Interviewer: The target is an HTH HARE-type domain-containing protein from Mycoplasmatota: MKTMLDLAIEFLSENKDQDYEFDQIFNHVEENLKSSWEANFVSDRNNYEQVRTKKLGELYRLLTVDGSFIRTHEGLWQLNQQKFN

The starting nanobody, numbered sequentially along its chain, is: QVQLQESGGGLVQAGGSLRLSCAASGSKRFIVLMGWYRQAPGKEREFVAGILFFGSTNYADSVKGRFTISRDNAKNTVYLQMNSLKPEDTAVYYCAVGYDAPGAEVTTKESEYHYWGQGTQVTVSS

Co-folded model of the target and the binder:
């Protein structure tokens, strides 16, 4: 199963000459992992919106600390091309 | 260019409550960080509260337990519920927004907030 990291890299790699908003990256990740999140984390006490909110924070932290990503001055995201030479 | 529209300020007696709102419009960039600062007459502007788009918050010690920050991401709007107001809370309250939160933390550094509202007056009478 692909991780959030795998999916974020995949999304940006397919469009490497473009910069994207955080939520565009998250939508791609969510599209691929929603069924897994529903199966593994949604419960009577933890609805999907609560799970989604935690996943938003997890992805944001990942993008800010992982060397695969660069945040532009305008607040958009792209791959760190130096890491993928 | 981002425009910030604050509302909800006014005059209230000590012990009372007010709710401030600030709607952000005109941004093509994702707003990661929203917050409130305040400036009393003759004092430096100070951090009050901040919130990230995924719900993490930070509060100044002087308002913890009395103030609650929240946001509605669909409306790009931040709220400050102010309870148990004291005369010391009298100030102009400024809404501010930022496009980054390194380490996913709510910063108190003014330089990390890129756009600022005009401010709304809150006056707490004894």

Designer: All structures and effects on binding here are a model's predictions, presumably reasonable guesses, and none is measured.

Interviewer: The first mutant combines F53L in the binder's CDR2 with Y99H and G103I in CDR3. What happens?

Designer: Together they are expected to hurt. In the starting design, F53 rests against target F22, L56 and Y60, Y99 hydrogen-bonds to the backbone of target R71, and G103 grazes target T64. The mutant has no reliable placement on the target. Losing a ring from that hydrophobic patch could be responsible, but these changes can't be judged separately. The start remains the working design.

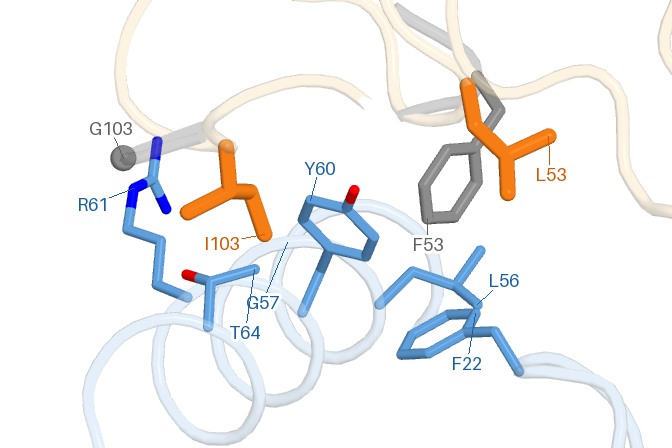
F53L and G103I on the earlier pose near target F22, L56, Y60 and T64, with old side chains gray, new ones orange and target residues blue. Only one of the repeated predictions is pictured each time, with dashes for its possible hydrogen bonds; only those that persist from model to model count as bonds in the text.

Interviewer: What about G103D alone?

Designer: It is expected to make little difference, so it isn't kept. Glycine only brushes target T64, and aspartate finds no lasting partner, which suggests this position lies at the edge of the interface.

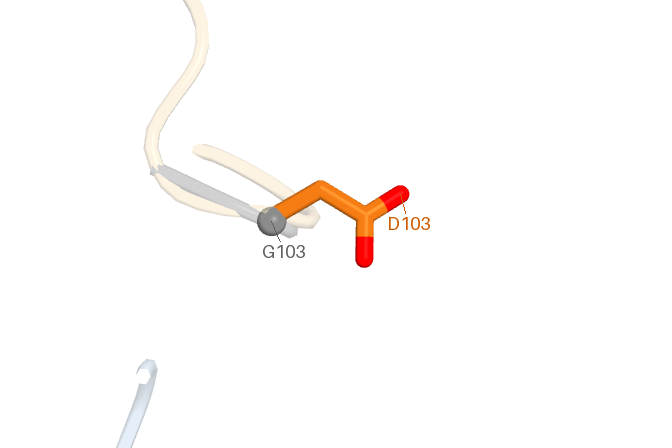
G103D, with the old binder laid onto the new pose and no target residue close enough to draw.

Interviewer: And F53W, a larger aromatic in CDR2?

Designer: That is expected to hurt. Phenylalanine fits against target F22, L56 and Y60, whereas tryptophan leaves the binder's position uncertain. The patch seems to be selective about shape as well as hydrophobicity. F53 stays.

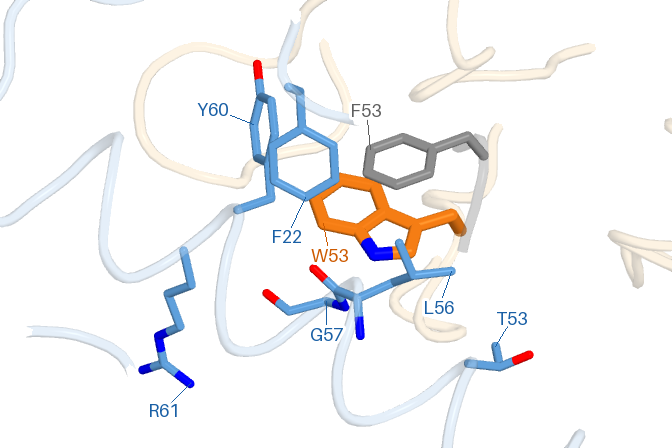
F53W beside target F22, L56 and Y60.

Interviewer: Suppose F53V comes with Y99F and A101F in CDR3.

Designer: The combination is expected to hurt and is dropped. Valine shrinks the side chain facing target F22, L56 and Y60. Y99F removes a hydroxyl from the residue that bonds to the backbone of target R71, and A101F adds bulk where the binder has a backbone hydrogen bond with target Y60. No dependable pose emerges, and any of these changes could be the cause.

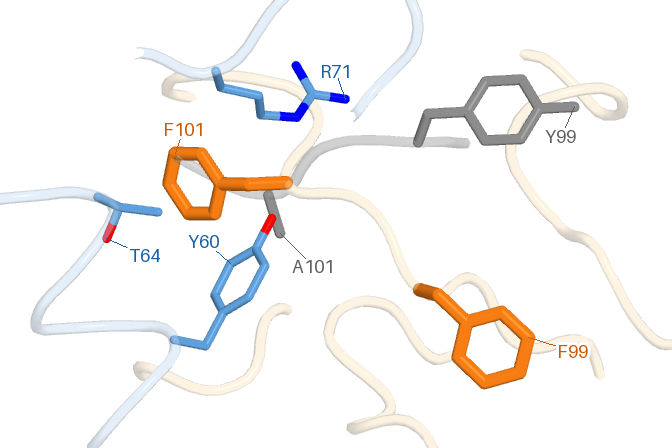
A101F and Y99F near target Y60, T64 and R71.

Interviewer: How does Y99D do by itself?

Designer: Binding is expected to stay about level. The backbone hydrogen bond to target R71 fades to a glancing contact, and the binder shifts. F53 leaves target L56 and Y60, and A101 loses its bond to that tyrosine. In exchange, F30 reaches target Y60 and R29 gains a backbone hydrogen bond with target D23, though it also nears the like charge of target R52. Gains and losses may cancel, and Y99 stays.

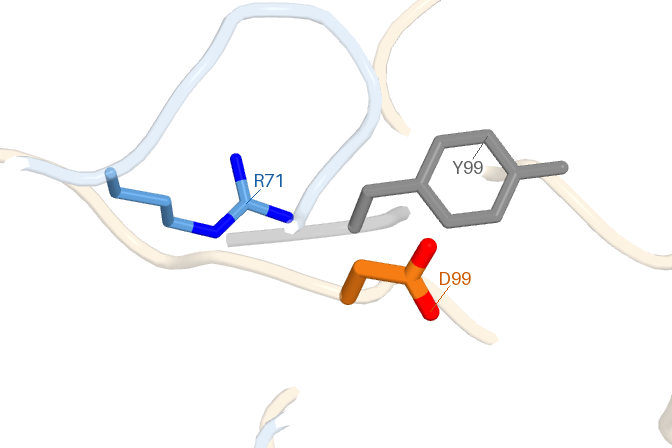
Y99D next to target R71.

Interviewer: What if Y99D is joined by F53L and F54I, both in CDR2?

Designer: This mutant is expected to hurt. Before, F53 covers target F22, L56 and Y60, and F54 lies against target G57 and Y60. Afterwards the model can't place the binder with confidence. Since Y99D is tolerated alone, I suspect the loss of one or both flat rings. None of the changes is kept.

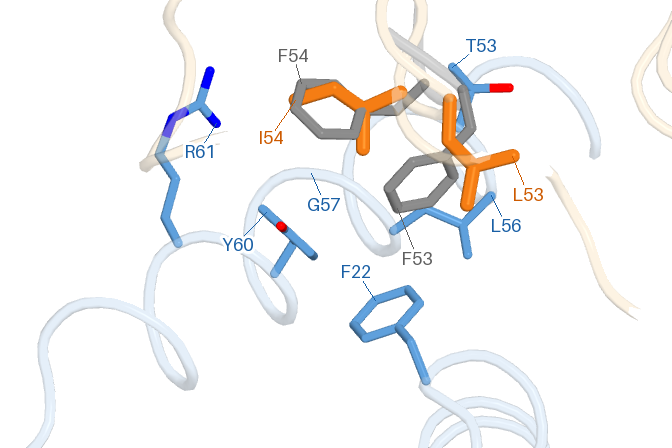
F54I and F53L on the earlier pose, by target F22, L56, G57 and Y60.

Interviewer: What does R29S do in CDR1?

Designer: It is expected neither to help nor to hurt much. Arginine hydrogen-bonds to the backbone of target H73 and E74 and leans on E74, but sits near the positive target R71. Serine just skims target E21 and E74. Relief from repulsion may offset the lost bonds. The working design keeps R29.

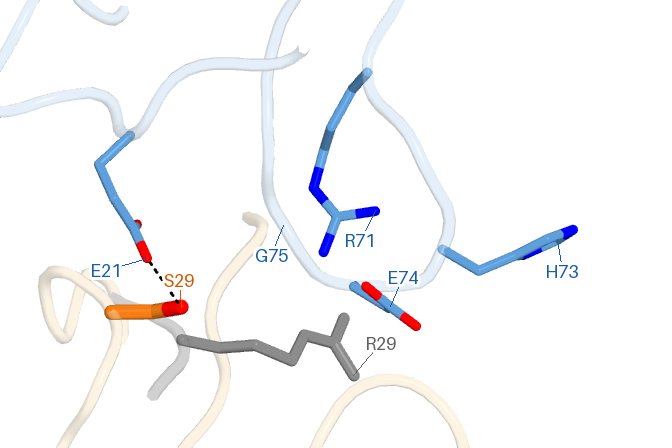
R29S among target E21, R71, H73 and E74.

Interviewer: Back in CDR3, what about G103Y?

Designer: No real change is expected. Glycine's faint contact with target T64 goes, and tyrosine makes no stable one in its place. The pose shifts and F30 gains a backbone hydrogen bond with target D23, without a net benefit. G103 stays.

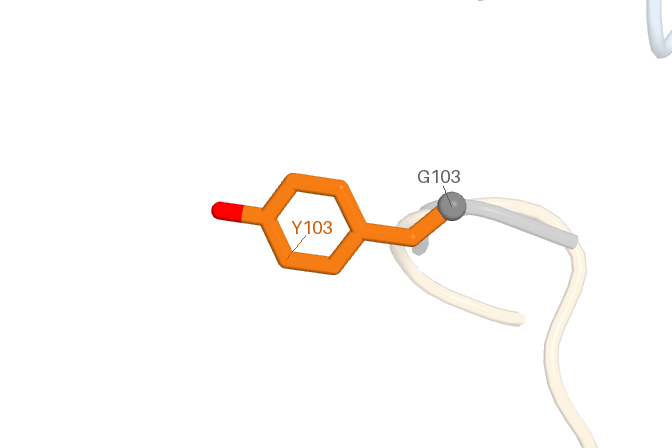
G103Y, with the old binder laid onto the new pose and no target residue within drawing range.

Interviewer: And L33I, in CDR1?

Designer: It is expected to help, and this mutant becomes the working design. Neither leucine nor isoleucine touches the target consistently, so the contacts don't explain it. Isoleucine branches closer to the backbone and might steady the loop beside V32, which rests on target Y60, but that is conjecture.

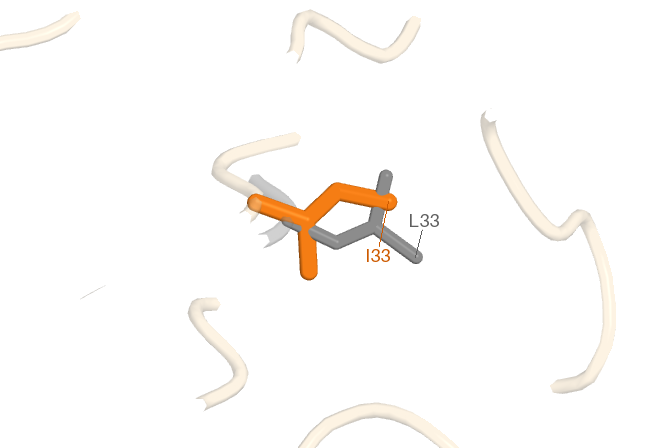
L33I, with no target residue close enough to draw.

Interviewer: With I33 in place, what does D100T do in CDR3?

Designer: The change is expected to hurt. Aspartate lies against target R71, forms a salt bridge with it and hydrogen-bonds to target Y60. Threonine has no charge for that bridge, and the pose becomes uncertain. In this design it apparently offers too little in return, so D100 stays.

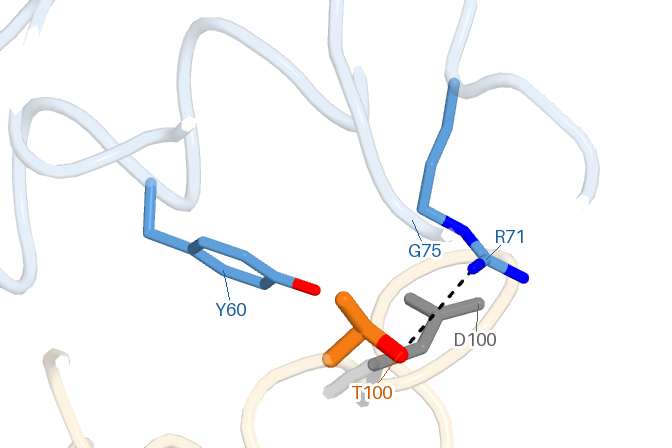
D100T near target Y60, R71 and G75.

Interviewer: How about F30L in CDR1?

Designer: That is also expected to hurt. F30 sits against target F22 and D23, with a backbone hydrogen bond to target E21. With leucine, no trustworthy pose is found. It is still hydrophobic, but probably can't match the ring's broad face. F30 is retained.

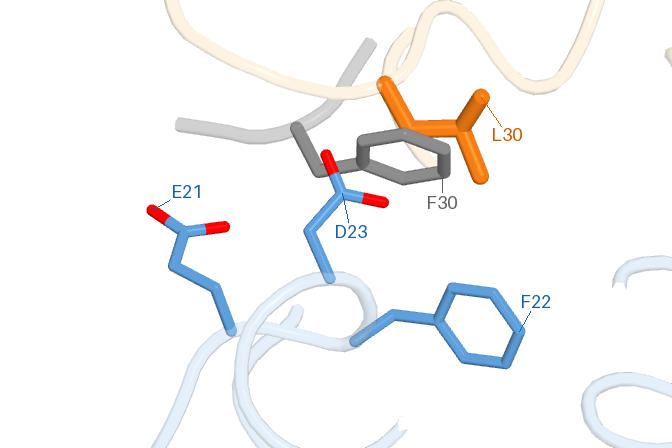
F30L beside target E21, F22 and D23.

Interviewer: What happens with F53E?

Designer: It is expected to hurt badly and is discarded. The ring against target F22, L56 and Y60 gives way to a carboxylate, and the binder has no settled placement. Burying a charge there would mean stripping away its water with no opposite charge in return, which may explain the size of the loss.

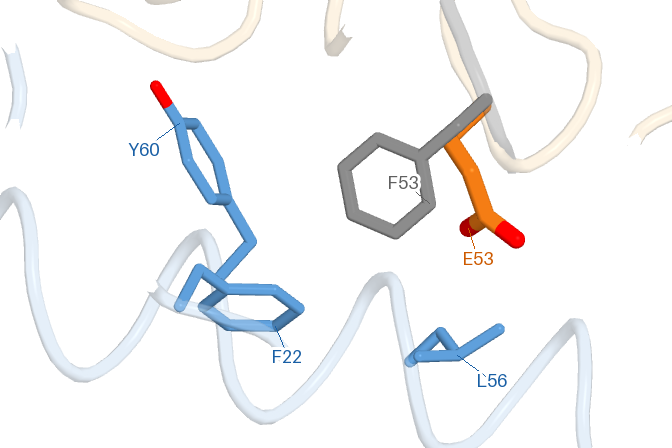
F53E on the earlier pose, facing target F22, L56 and Y60.

Interviewer: The next mutant has G55L in CDR2, with D100T and H114D in CDR3. How does it fare?

Designer: The set is expected to help, and all of it enters the working design. G55 has no steady partner, whereas leucine reaches target T53 on a helix. T100 still lies against target R71, though without the salt bridge or the hydrogen bond to target Y60. Position 114 stays clear of the target with either residue. Since D100T is unfavorable alone, its companions presumably compensate. The new leucine contact is a plausible reason, but this mutant doesn't separate it from H114D.

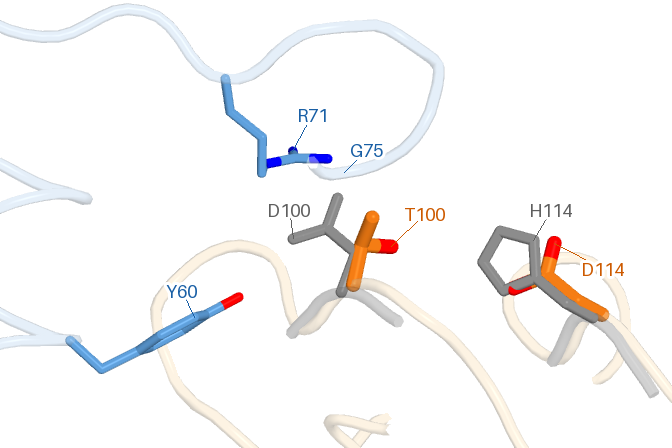
D100T and H114D, with target Y60, R71 and G75.

Interviewer: What about P102L, also in CDR3?

Designer: It is expected to hurt, so P102 stays. Proline and leucine both make only slight contact with target R71, which leaves the result unexplained. Proline restricts the backbone and may help hold the loop in shape.

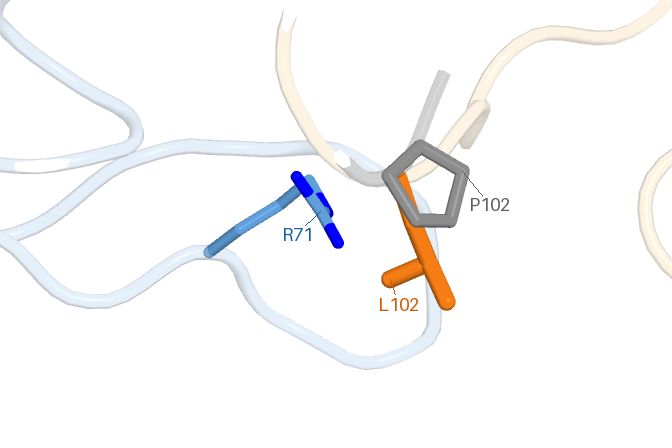
P102L near target R71.

Interviewer: And L55D in CDR2?

Designer: That one is expected to hurt a great deal. Leucine rests on target T53, while aspartate leaves no convincing pose. I infer that this spot suits a nonpolar side chain far better than a short, charged one. The loss could come from the added charge as well as the missing leucine. L55 stays.

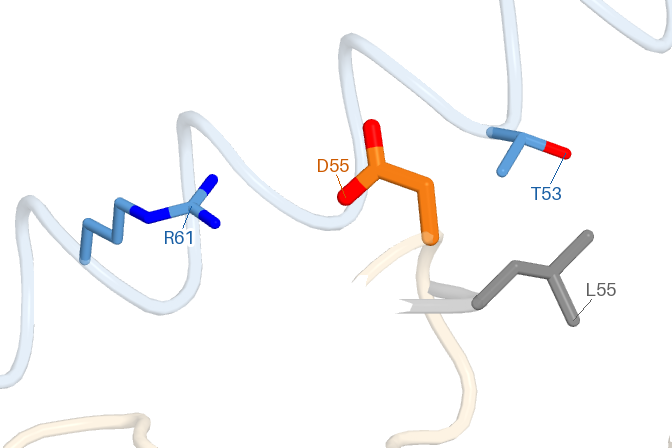
L55D on the earlier pose, near target T53 and R61.

Interviewer: What does G98A do, early in CDR3?

Designer: Adding that methyl group is expected to help, and A98 joins the working design. Neither residue has a persistent target contact, so the interface offers no direct explanation. Alanine allows fewer backbone conformations than glycine and might brace the base of the loop.

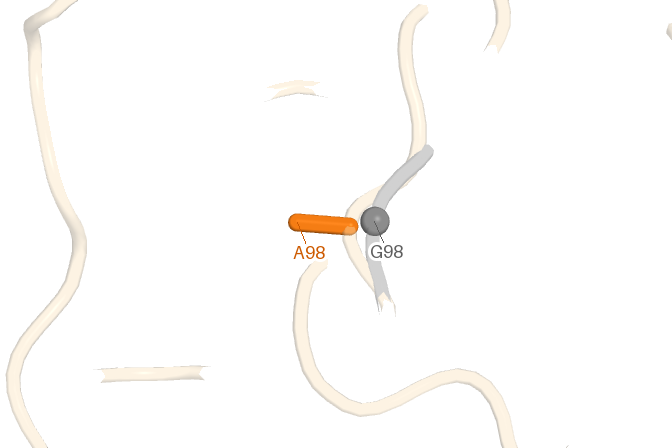
G98A, with no target residue near enough to draw.

Interviewer: How does F53V do alone on this working design?

Designer: It is expected to hurt severely. Phenylalanine lies against target F22, L56 and Y60, but valine merely grazes target T53 and L56. Other contacts rearrange: F30 meets target L56, F54 moves from target L56 to T53, and T100 reaches target G75. R29 loses its packing and hydrogen bond with target E74. Valine seems too small to fill the ring's place, and the new contacts don't make up for it. F53 remains.

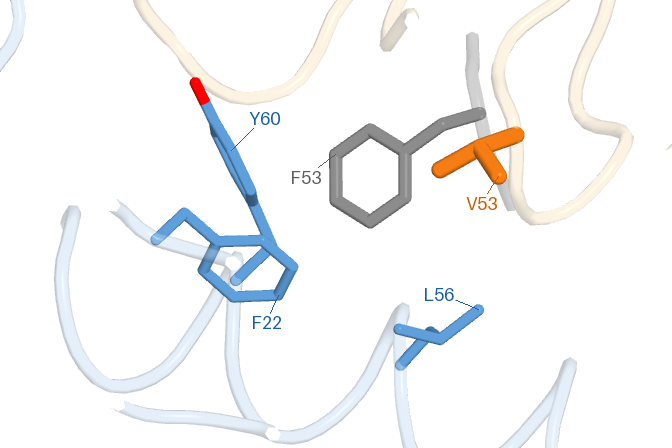
F53V opposite target F22, L56 and Y60.

Interviewer: And F30L, now that the working design has changed?

Designer: Again it is expected to hurt. F30 spans target E21, F22 and D23 and has its backbone hydrogen bond with E21. Leucine keeps only the contact with F22. R29 picks up target L76, but the ring's wider coverage appears to matter more, so F30 stays.

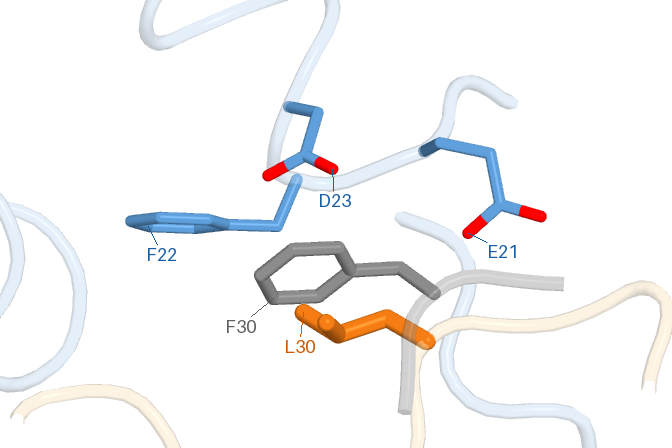
F30L against target E21, F22 and D23.

Interviewer: What about T100I in CDR3?

Designer: This change is expected to help and is kept. Threonine lies against target R71, and isoleucine holds that contact while extending to target G75. Both branch near the backbone, but isoleucine trades the hydroxyl for more hydrocarbon. That probably lets it cover the nonpolar stem of the arginine and the exposed surface at the glycine.

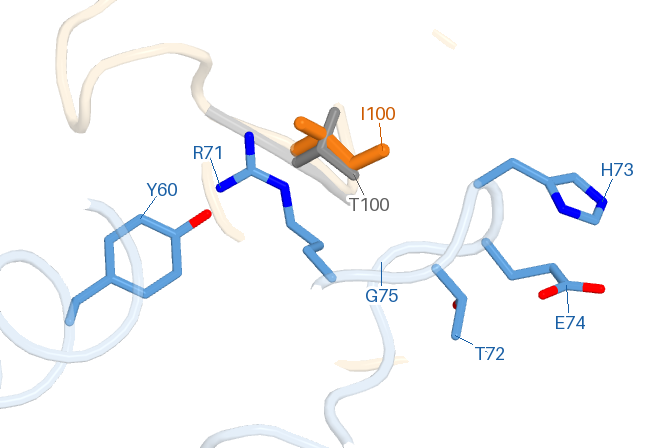
T100I by target Y60, R71 and G75.

Interviewer: Which design comes out best overall?

Designer: The one carrying L33I, G55L, G98A, D100I and H114D relative to the start. It is predicted to bind far better, with a confidently modelled interface. Its sequence is: QVQLQESGGGLVQAGGSLRLSCAASGSKRFIVIMGWYRQAPGKEREFVAGILFFLSTNYADSVKGRFTISRDNAKNTVYLQMNSLKPEDTAVYYCAVAYIAPGAEVTTKESEYDYWGQGTQVTVSS

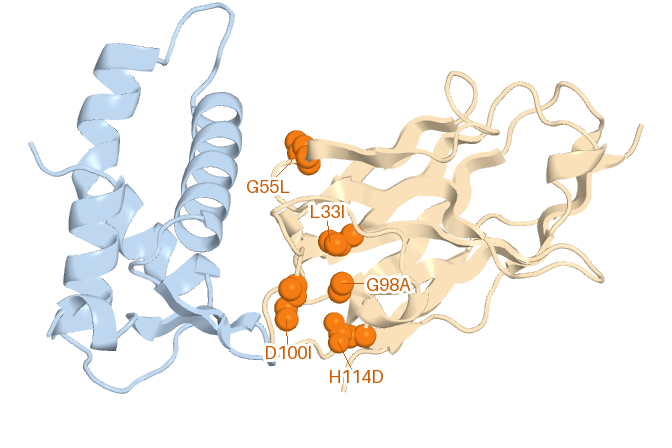
The final complex, with the target pale blue, the binder pale orange and side chains that differ from the start as orange spheres.

Interviewer: So what does this target want from a binder?

Designer: The predictions favor aromatic and nonpolar side chains on its helices. Binder F53 covers target F22, L56 and Y60, and F30 covers target E21, F22 and D23. Phenylalanine is preferred over every replacement tried at either position. F54 lies along target L56, G57, Y60 and R61, though it is never changed alone, and L55 extends the patch to target T53. Binder V32, A101 and A104 also gather around target Y60.

Against target R71 and G75, the predictions favor isoleucine over threonine at binder position 100, so the original salt bridge isn't essential once the rest of the design has changed. At the rim, binder R29 ends up with a salt bridge to target E21 and a hydrogen bond to the backbone of target E74, although serine is tolerated there in the starting design. Binder I33, A98 and P102 are favored too, perhaps for loop shape.

Above all, the predictions argue against an acidic residue at binder position 53 or 55, and against shrinking F53. Enlarging F53 or putting leucine at 30 or 102 is also expected to hurt, while aspartate or tyrosine at 103 brings no predicted gain.